# Reading an antibody interface with an mRNA-degrading endonuclease

The target is an mRNA-degrading endonuclease from the bacterial candidate phyla, possibly a single domain of it.

Target sequence: MTRNSAYLPDSGDIVWLFLDPTLGHEQSGRRPALVLTSRVFTMHTGLAVICPITSKIKGKPFEIVLERTKTHGAVLPIHVRSVDIVARKLQFIERMPDAILEKTVQAVKVIIATA

Starting antibody Fv: VH: QVQLVQSGAEVKKPGASVKVSCKASGYTFTSYAMSWVRQAPGQGLEWMGVINLLGRTRYAQKLQGRVTMTTDTSTSTAYMELRSLRSDDTAVYYCARSWLDRLDVWGQGTTVTVSS VL: DIQMTQSPSSLSASVGDRVTITCRASEDVRKHLSWYQQKPGKAPKLLIYAASTLQTGVPSRFSGSGSGTDFTLTISSLQPEDFATYYCQQLYNGFTFGQGTKLEIK

The predicted pose of the binder on its target:
Amino acid sequence: MTRNSAYLPDSGDIVWLFLDPTLGHEQSGRRPALVLTSRVFTMHTGLAVICPITSKIKGKPFEIVLERTKTHGAVLPIHVRSVDIVARKLQFIERMPDAILEKTVQAVKVIIATA
Amino acid sequence: QVQLVQSGAEVKKPGASVKVSCKASGYTFTSYAMSWVRQAPGQGLEWMGVINLLGRTRYAQKLQGRVTMTTDTSTSTAYMELRSLRSDDTAVYYCARSWLDRLDVWGQGTTVTVSS
Amino acid sequence: DIQMTQSPSSLSASVGDRVTITCRASEDVRKHLSWYQQKPGKAPKLLIYAASTLQTGVPSRFSGSGSGTDFTLTISSLQPEDFATYYCQQLYNGFTFGQGTKLEIK
């Protein structure tokens, strides 16, 4: 059986994905998200690390509001997670501006750093 | 001590298939992907494809439809099968441990000769 | 597939020379580029990954630079054991190799 090339997300891609099933305060349903991991990471692992994007901006300091994008909302680094790109049906939307990607990566680093 | 040991040389006729094995030792097999690379006599290296940590594959466009790459995690062995062999498939076939920006450990190579 | 073009295809040089080999990608590959050395009858050996990072155990006379589409491998002072064929490889989308550069003794 031959498997054709699936979409390989790259760092900075905004994608659709499915986050069902979820537990507790996790995001659910089809959501936009920012991809943090490189294409080469995904090519080797089948996984991508993503941050969901919410359309409901509440002005919280952990929100990173999108600018100059077709996608409206804010990136939520607090909800960073690893996902299987095939199982979650990742689909490309657009490229994120580099500045927003950099801010998001720095926020994730702060969240997971140990003291 | 990380090592990739490949199966022995093969002589095949056009239209046949070949399956080359690559046994890994000295590392956690499931933590790395495996690429396959071939080299025709006197020619350069040609990447054939990769099998990722989840067992999914991506093949070079030229070989799509003729190649199948698999793994057996219980024996730490990767396999590459090339079907419908042609004389221009004569090459040395390498497996190479693959992680991010590098193919850092290579098998010794398996010579496959296709002749009528 | 991304095409990788090396220059020159072959090169004659003397021990002690500074040697430069270039590699050009048909598309932006960021810094996802590696360099390999291959001697006759042997498997390739990784020299440099991520465009500029030296693999463990590789002599410091080897260096790599570049990003995007243009990359360079430099050998600062050629040694007798450096006569070999050199390949670049992009690892951004697929893992295509350049056609190789044969480095021969003058």

The site centers on the target's helical stretch from Arg39 to Thr45, flanked by N-terminal loop residues such as Asp10 and by Asp84 on a strand. Numbering is sequential along each chain. All structures and binding changes here are computed, not measured. Each round is compared with the parent sequence, the best design so far.

## Round 1: heavy-chain arginine 56 to tyrosine, light-chain tyrosine 92 to phenylalanine

Q: How do these CDR-H2 and CDR-L3 mutations fare?

A: Predicted affinity is lower. Heavy-chain Tyr56 trades a salt bridge to target Asp84 for a hydrogen bond. Light-chain Phe92, lacking a hydroxyl, loses the hydrogen bonds to target Asp10 and Arg39. Either loss could matter.

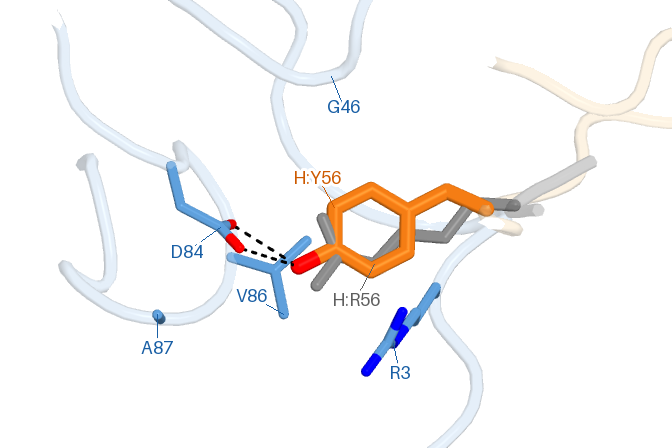
Heavy-chain arginine 56 to tyrosine near target Asp84 and Val86, with the old side chain gray, the new orange and the target blue. Each close-up shows one of several predicted models, with close polar atoms joined by dashes; some don't hold up in repeat predictions, and the text doesn't count them.

## Round 2: heavy-chain alanine 33 to glycine and asparagine 52 to aspartate

Q: What follows from changing CDR-H1 and CDR-H2 together?

A: The pair is predicted to destabilize the complex greatly. Both original residues touch target His44, and the variant has no reliable pose. Losing a methyl group or burying a charge may be responsible.

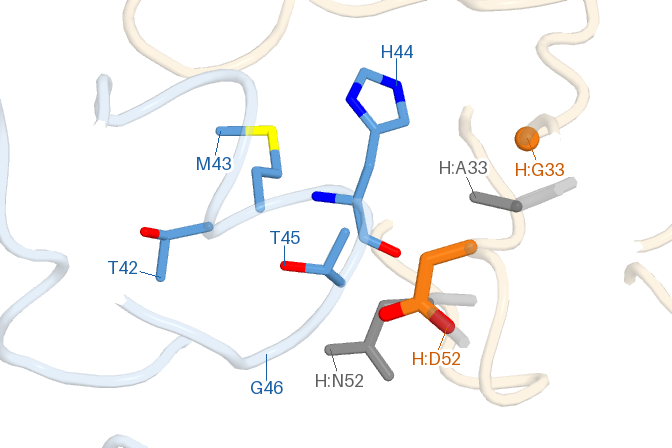
Heavy-chain alanine 33 to glycine and asparagine 52 to aspartate, near target His44 and Thr45.

## Round 3: light-chain asparagine 93 to aspartate

Q: What does a negative charge do here in CDR-L3?

A: It is predicted to be tolerated, without gain, and is not kept. Either side chain rests against target Arg39, and no salt bridge forms despite the opposite charges.

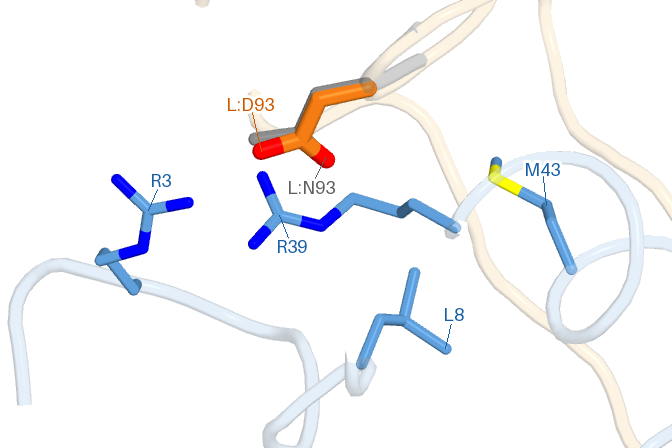
Light-chain asparagine 93 to aspartate, beside target Arg39.

## Round 4: heavy-chain alanine 33 to tyrosine and arginine 56 to leucine

Q: How does this CDR-H1 and CDR-H2 pair compare?

A: The calculation strongly disfavors it. No dependable pose emerges, but tyrosine may crowd target His44 where alanine fitted, and leucine cannot form a salt bridge with target Asp84.

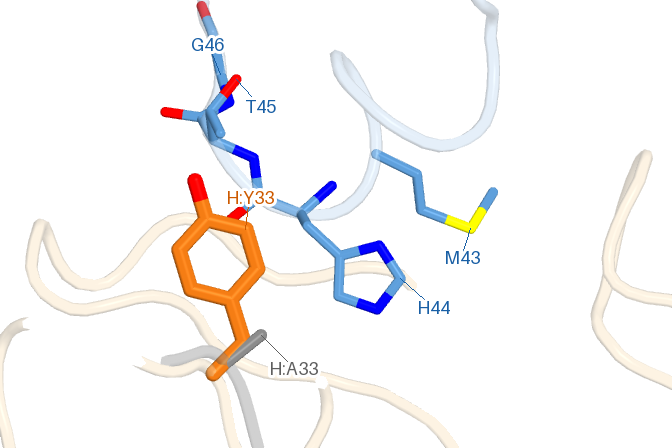
Heavy-chain alanine 33 to tyrosine, laid onto the parent's pose near target His44.

## Round 5: heavy-chain leucine 53 to aspartate and arginine 58 to phenylalanine

Q: What happens when these CDR-H2 residues change?

A: Predicted affinity is far lower, and the pose is uncertain. In the parent, heavy-chain Leu53 lies against target Thr45, while heavy-chain Arg58 hydrogen-bonds to the backbone of target Ala6. Aspartate offers less nonpolar surface, and phenylalanine's ring cannot donate that bond.

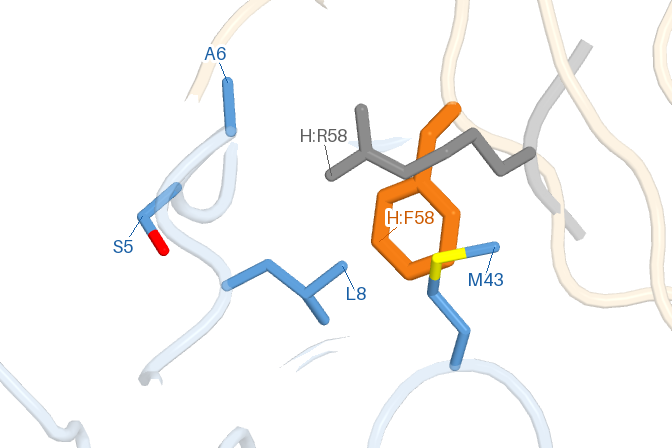
Heavy-chain arginine 58 to phenylalanine, near target Ala6, Leu8 and Met43.

## Round 6: heavy-chain threonine 57 to arginine and serine 98 to asparagine

Q: What do larger polar residues do in CDR-H2 and CDR-H3?

A: Together they are predicted to be damaging. Heavy-chain Thr57 has no consistent target contact, while heavy-chain Ser98 hydrogen-bonds to target His44. Asparagine might disturb that bond, but the variant cannot be placed reliably.

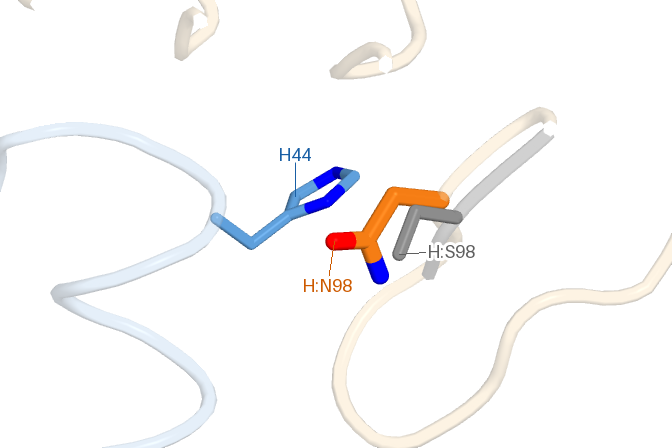
Heavy-chain serine 98 to asparagine, beside target His44.

## Round 7: heavy-chain arginine 56 to tyrosine, light-chain arginine 30 to histidine

Q: What comes of replacing these CDR-H2 and CDR-L1 arginines?

A: The calculation disfavors the pair. Heavy-chain Tyr56 again only hydrogen-bonds to target Asp84 in place of the salt bridge, and light-chain His30 lets go of target Asp10. Removing a like charge near target Arg95 apparently does not compensate.

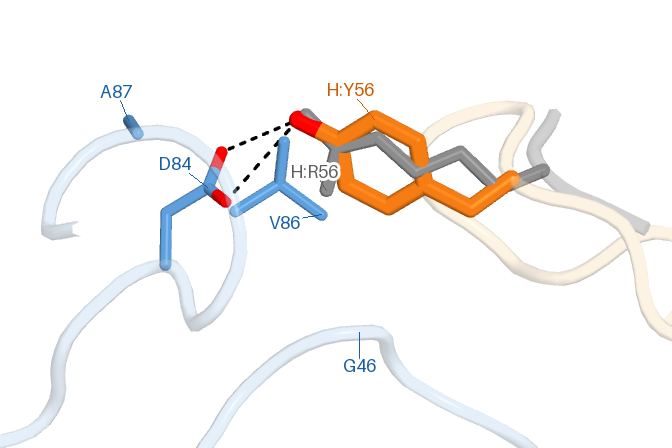
Heavy-chain arginine 56 to tyrosine, near target Asp84 and Val86.

## Round 8: light-chain leucine 91 to methionine

Q: How does this nonpolar exchange in CDR-L3 fare?

A: It is predicted to stabilize the complex and joins the parent sequence. Leucine grazes target Val40, while the longer, more flexible methionine also brushes target His44. Elsewhere, heavy-chain Gln64 gains a hydrogen bond to target Asn4. Such light contacts only partly explain the gain.

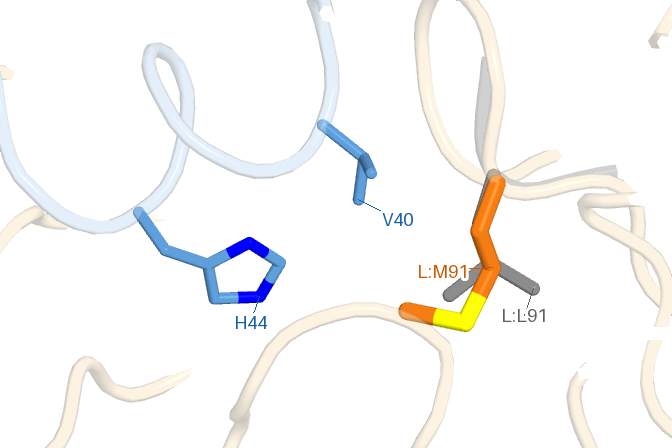
Light-chain leucine 91 to methionine, near target Val40 and His44.

## Round 9: heavy-chain arginine 56 to isoleucine and leucine 100 to histidine

Q: What is the effect of these CDR-H2 and CDR-H3 mutations?

A: They are predicted to be severely damaging, leaving no trustworthy pose. Isoleucine cannot pair with the charge of target Asp84, and histidine may fit poorly where leucine meets target Phe41.

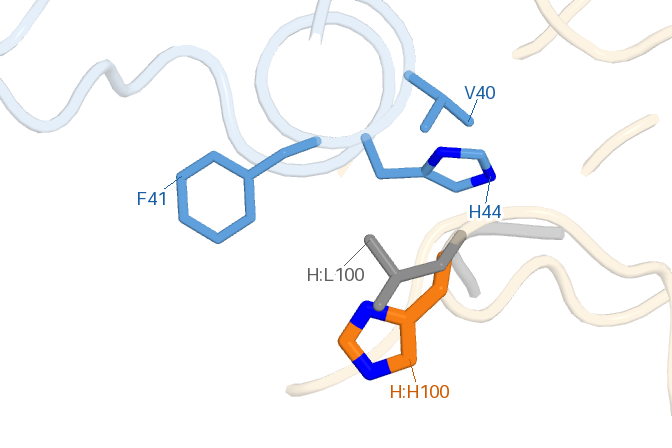
Heavy-chain leucine 100 to histidine, laid onto the parent's pose near target Val40, Phe41 and His44.

## Round 10: light-chain histidine 32 to tyrosine

Q: What does a larger ring do in CDR-L1?

A: Predicted affinity is lower. Both rings lean on target Val40, so the contacts leave the loss unexplained.

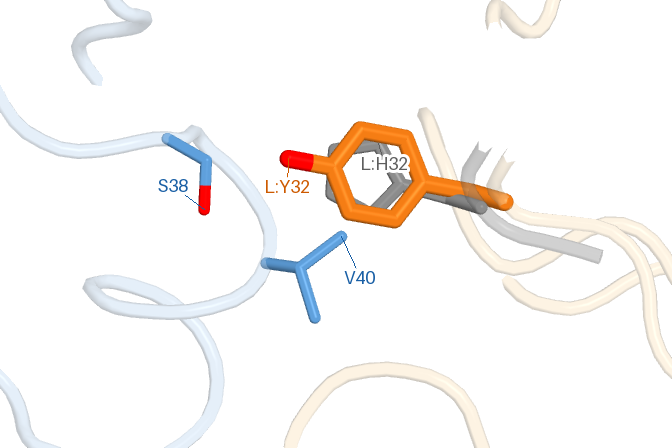
Light-chain histidine 32 to tyrosine, near target Ser38 and Val40.

## Round 11: heavy-chain asparagine 52 to leucine

Q: How is a nonpolar residue received here in CDR-H2?

A: It is strongly disfavored by the calculation. Leucine touches target Met43 as well as His44, but the antibody shifts. Heavy-chain Leu53 loses its backbone hydrogen bond to target His44 and its contact with Thr45, which new light-chain salt bridges seemingly cannot offset.

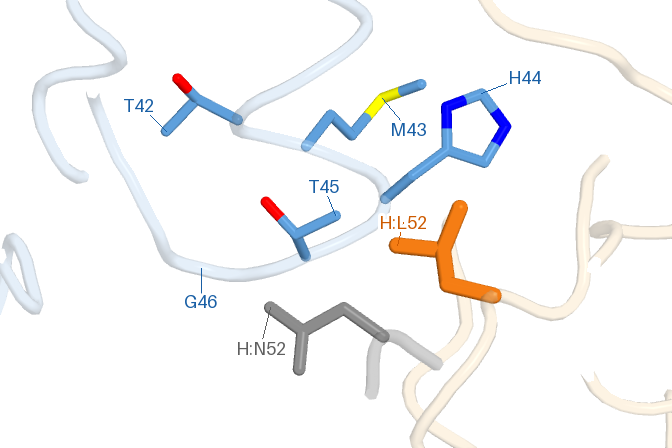
Heavy-chain asparagine 52 to leucine, near target Met43 and His44.

## Round 12: heavy-chain leucine 53 to phenylalanine

Q: What does an aromatic residue do at this CDR-H2 position?

A: It is predicted to destabilize the complex. The backbone bond to target His44 and the contact with Thr45 both persist, so a poorer fit of the ring is only a guess.

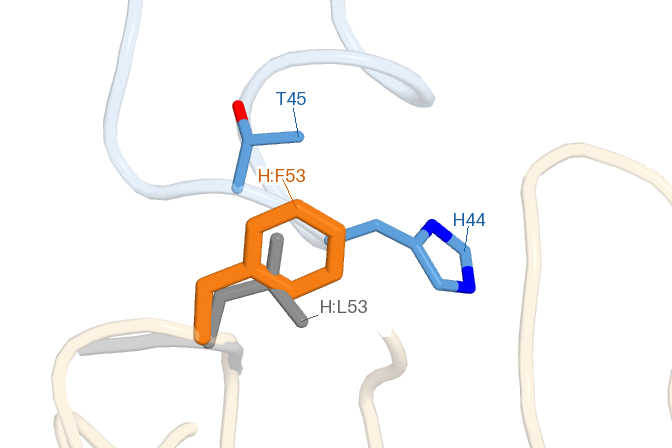
Heavy-chain leucine 53 to phenylalanine, beside target His44 and Thr45.

## Round 13: heavy-chain leucine 53 to glutamine

Q: And what of an amide at the same position?

A: Predicted affinity is much lower, with no settled pose. Leucine's nonpolar contact with target Thr45 may support the backbone bond to His44 in a way glutamine cannot.

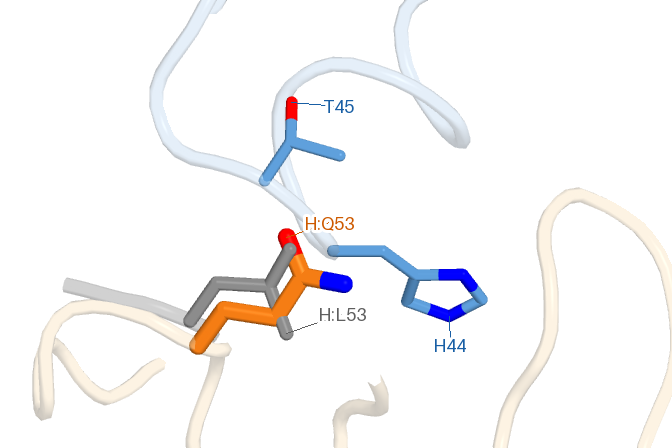
Heavy-chain leucine 53 to glutamine, beside target His44 and Thr45.

## Round 14: heavy-chain serine 31 to glycine, light-chain methionine 91 to leucine

Q: How does a CDR-H1 glycine fare alongside this CDR-L3 reversion?

A: The combination is disfavored by the calculation. Heavy-chain position 31 has no lasting target contact either way, while light-chain Leu91 gives up the faint touch on target His44. This agrees with round 8, though glycine may contribute.

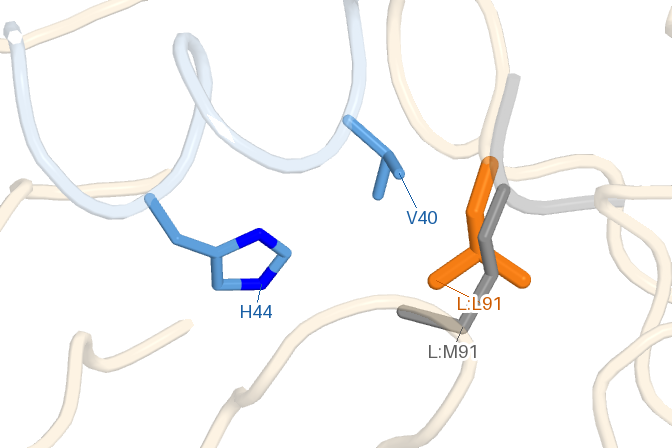
Light-chain methionine 91 to leucine, near target Val40 and His44.

## Round 15: heavy-chain tyrosine 59 to isoleucine and serine 98 to phenylalanine

Q: What do these nonpolar residues do in CDR-H2 and CDR-H3?

A: They are predicted to be tolerated, and the parent sequence stays. Heavy-chain Phe98 replaces a hydrogen bond to target His44 with packing against Met43 and His44. Heavy-chain Ile59 makes a backbone hydrogen bond to target Asn4, which tyrosine only skims. Gains and losses appear to cancel.

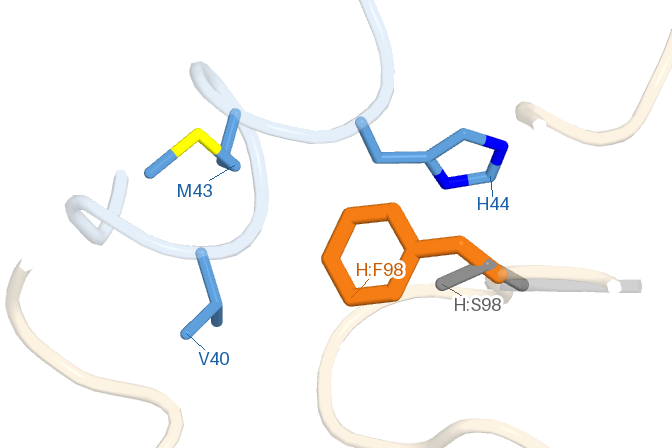
Heavy-chain serine 98 to phenylalanine, near target Met43 and His44.

## Round 16: heavy-chain leucine 53 to asparagine

Q: How does a shorter amide fare in this CDR-H2 position?

A: It is predicted to be highly damaging, and the pose is unresolved. Asparagine is close to leucine in size, which suggests that polarity is unwelcome against target Thr45.

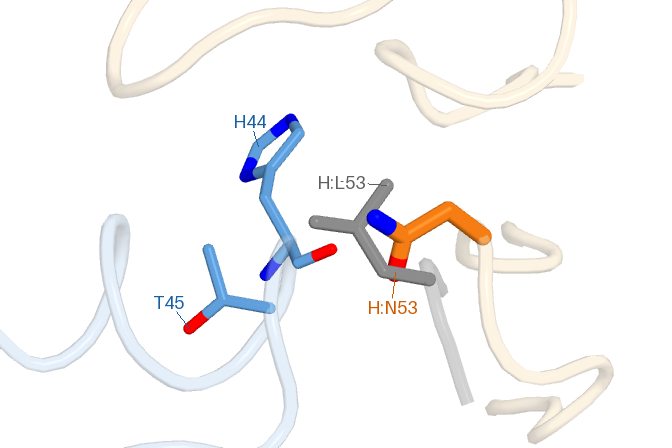
Heavy-chain leucine 53 to asparagine, beside target His44 and Thr45.

## Round 17: heavy-chain tyrosine 59 to glutamine and leucine 100 to glutamine

Q: What do glutamines do in CDR-H2 and CDR-H3?

A: The pair is predicted to be advantageous, and both enter the parent sequence. Heavy-chain position 100 exchanges contact with target Phe41 for a backbone hydrogen bond to target His44, and heavy-chain Trp99 gains one too. Heavy-chain Gln59 loses tyrosine's slight touch on target Asn4. The new bonds may explain the gain, but neither mutation is tested alone.

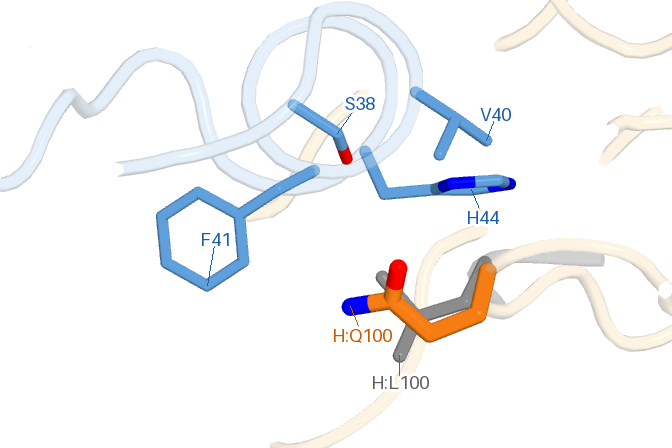
Heavy-chain leucine 100 to glutamine, near target Phe41 and His44.

## Round 18: heavy-chain alanine 33 to proline and leucine 54 to isoleucine

Q: What follows from reshaping these CDR-H1 and CDR-H2 residues?

A: Predicted affinity is lower. Heavy-chain Pro33 still meets target His44, but heavy-chain Ile54 keeps only target Gly46, losing Leu47, perhaps because it branches closer to the backbone. Heavy-chain Trp99 also loses its backbone bond to target His44.

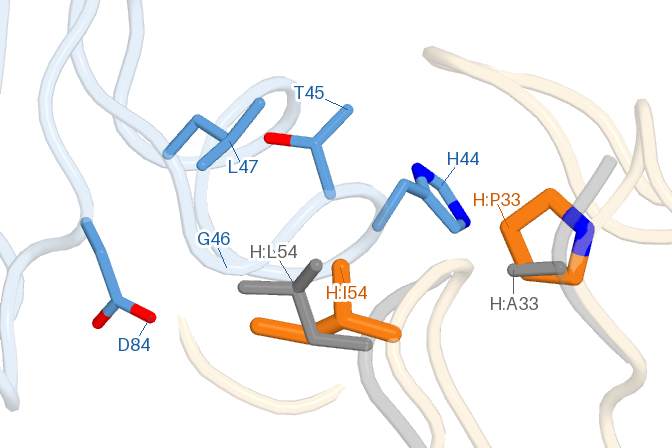
Heavy-chain alanine 33 to proline and leucine 54 to isoleucine, near target His44, Gly46 and Leu47.

## What this target wants from a binder

The best design comes from round 17 and carries light-chain Met91 with heavy-chain Gln59 and Gln100. Its predicted affinity is far higher than at the start, and its modelled interface is moderately confident.

Final sequence: VH: QVQLVQSGAEVKKPGASVKVSCKASGYTFTSYAMSWVRQAPGQGLEWMGVINLLGRTRQAQKLQGRVTMTTDTSTSTAYMELRSLRSDDTAVYYCARSWQDRLDVWGQGTTVTVSS VL: DIQMTQSPSSLSASVGDRVTITCRASEDVRKHLSWYQQKPGKAPKLLIYAASTLQTGVPSRFSGSGSGTDFTLTISSLQPEDFATYYCQQMYNGFTFGQGTKLEIK

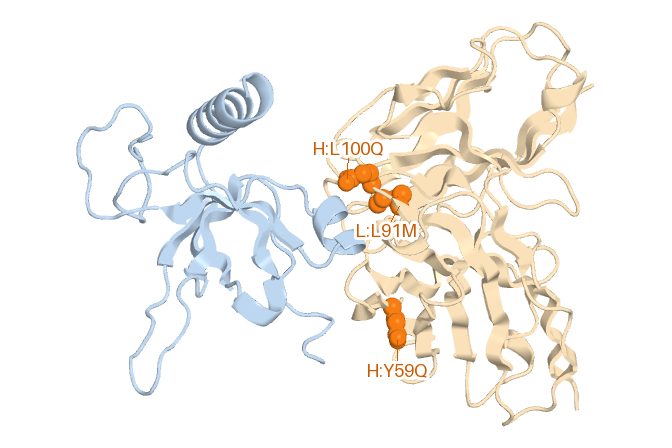
The final complex, with the target pale blue, the binder pale orange and side chains that differ from the start as orange spheres.

The predictions favor enclosing target His44, with small heavy-chain Ala33 and Asn52 alongside it and hydrogen bonds from heavy-chain Leu53, Ser98, Trp99 and Gln100, mostly involving backbone. They prefer leucine at heavy-chain 53 against target Thr45, and flexible methionine at light-chain 91. Heavy-chain Leu54 covers target Gly46 and Leu47, while heavy-chain Arg58 and light-chain Phe95 lie against target Met43.

At the edges, they favor keeping heavy-chain Arg56 opposite target Asp84, light-chain Arg30 opposite Asp10, and light-chain Tyr92 bonded to Asp10 and Arg39, though these residues change only in paired mutations.

They disfavor polar or aromatic residues at heavy-chain 53, leucine at heavy-chain 52 and tyrosine at light-chain 32. Every pair that replaces heavy-chain Ala33 or Arg56 is also predicted to weaken binding.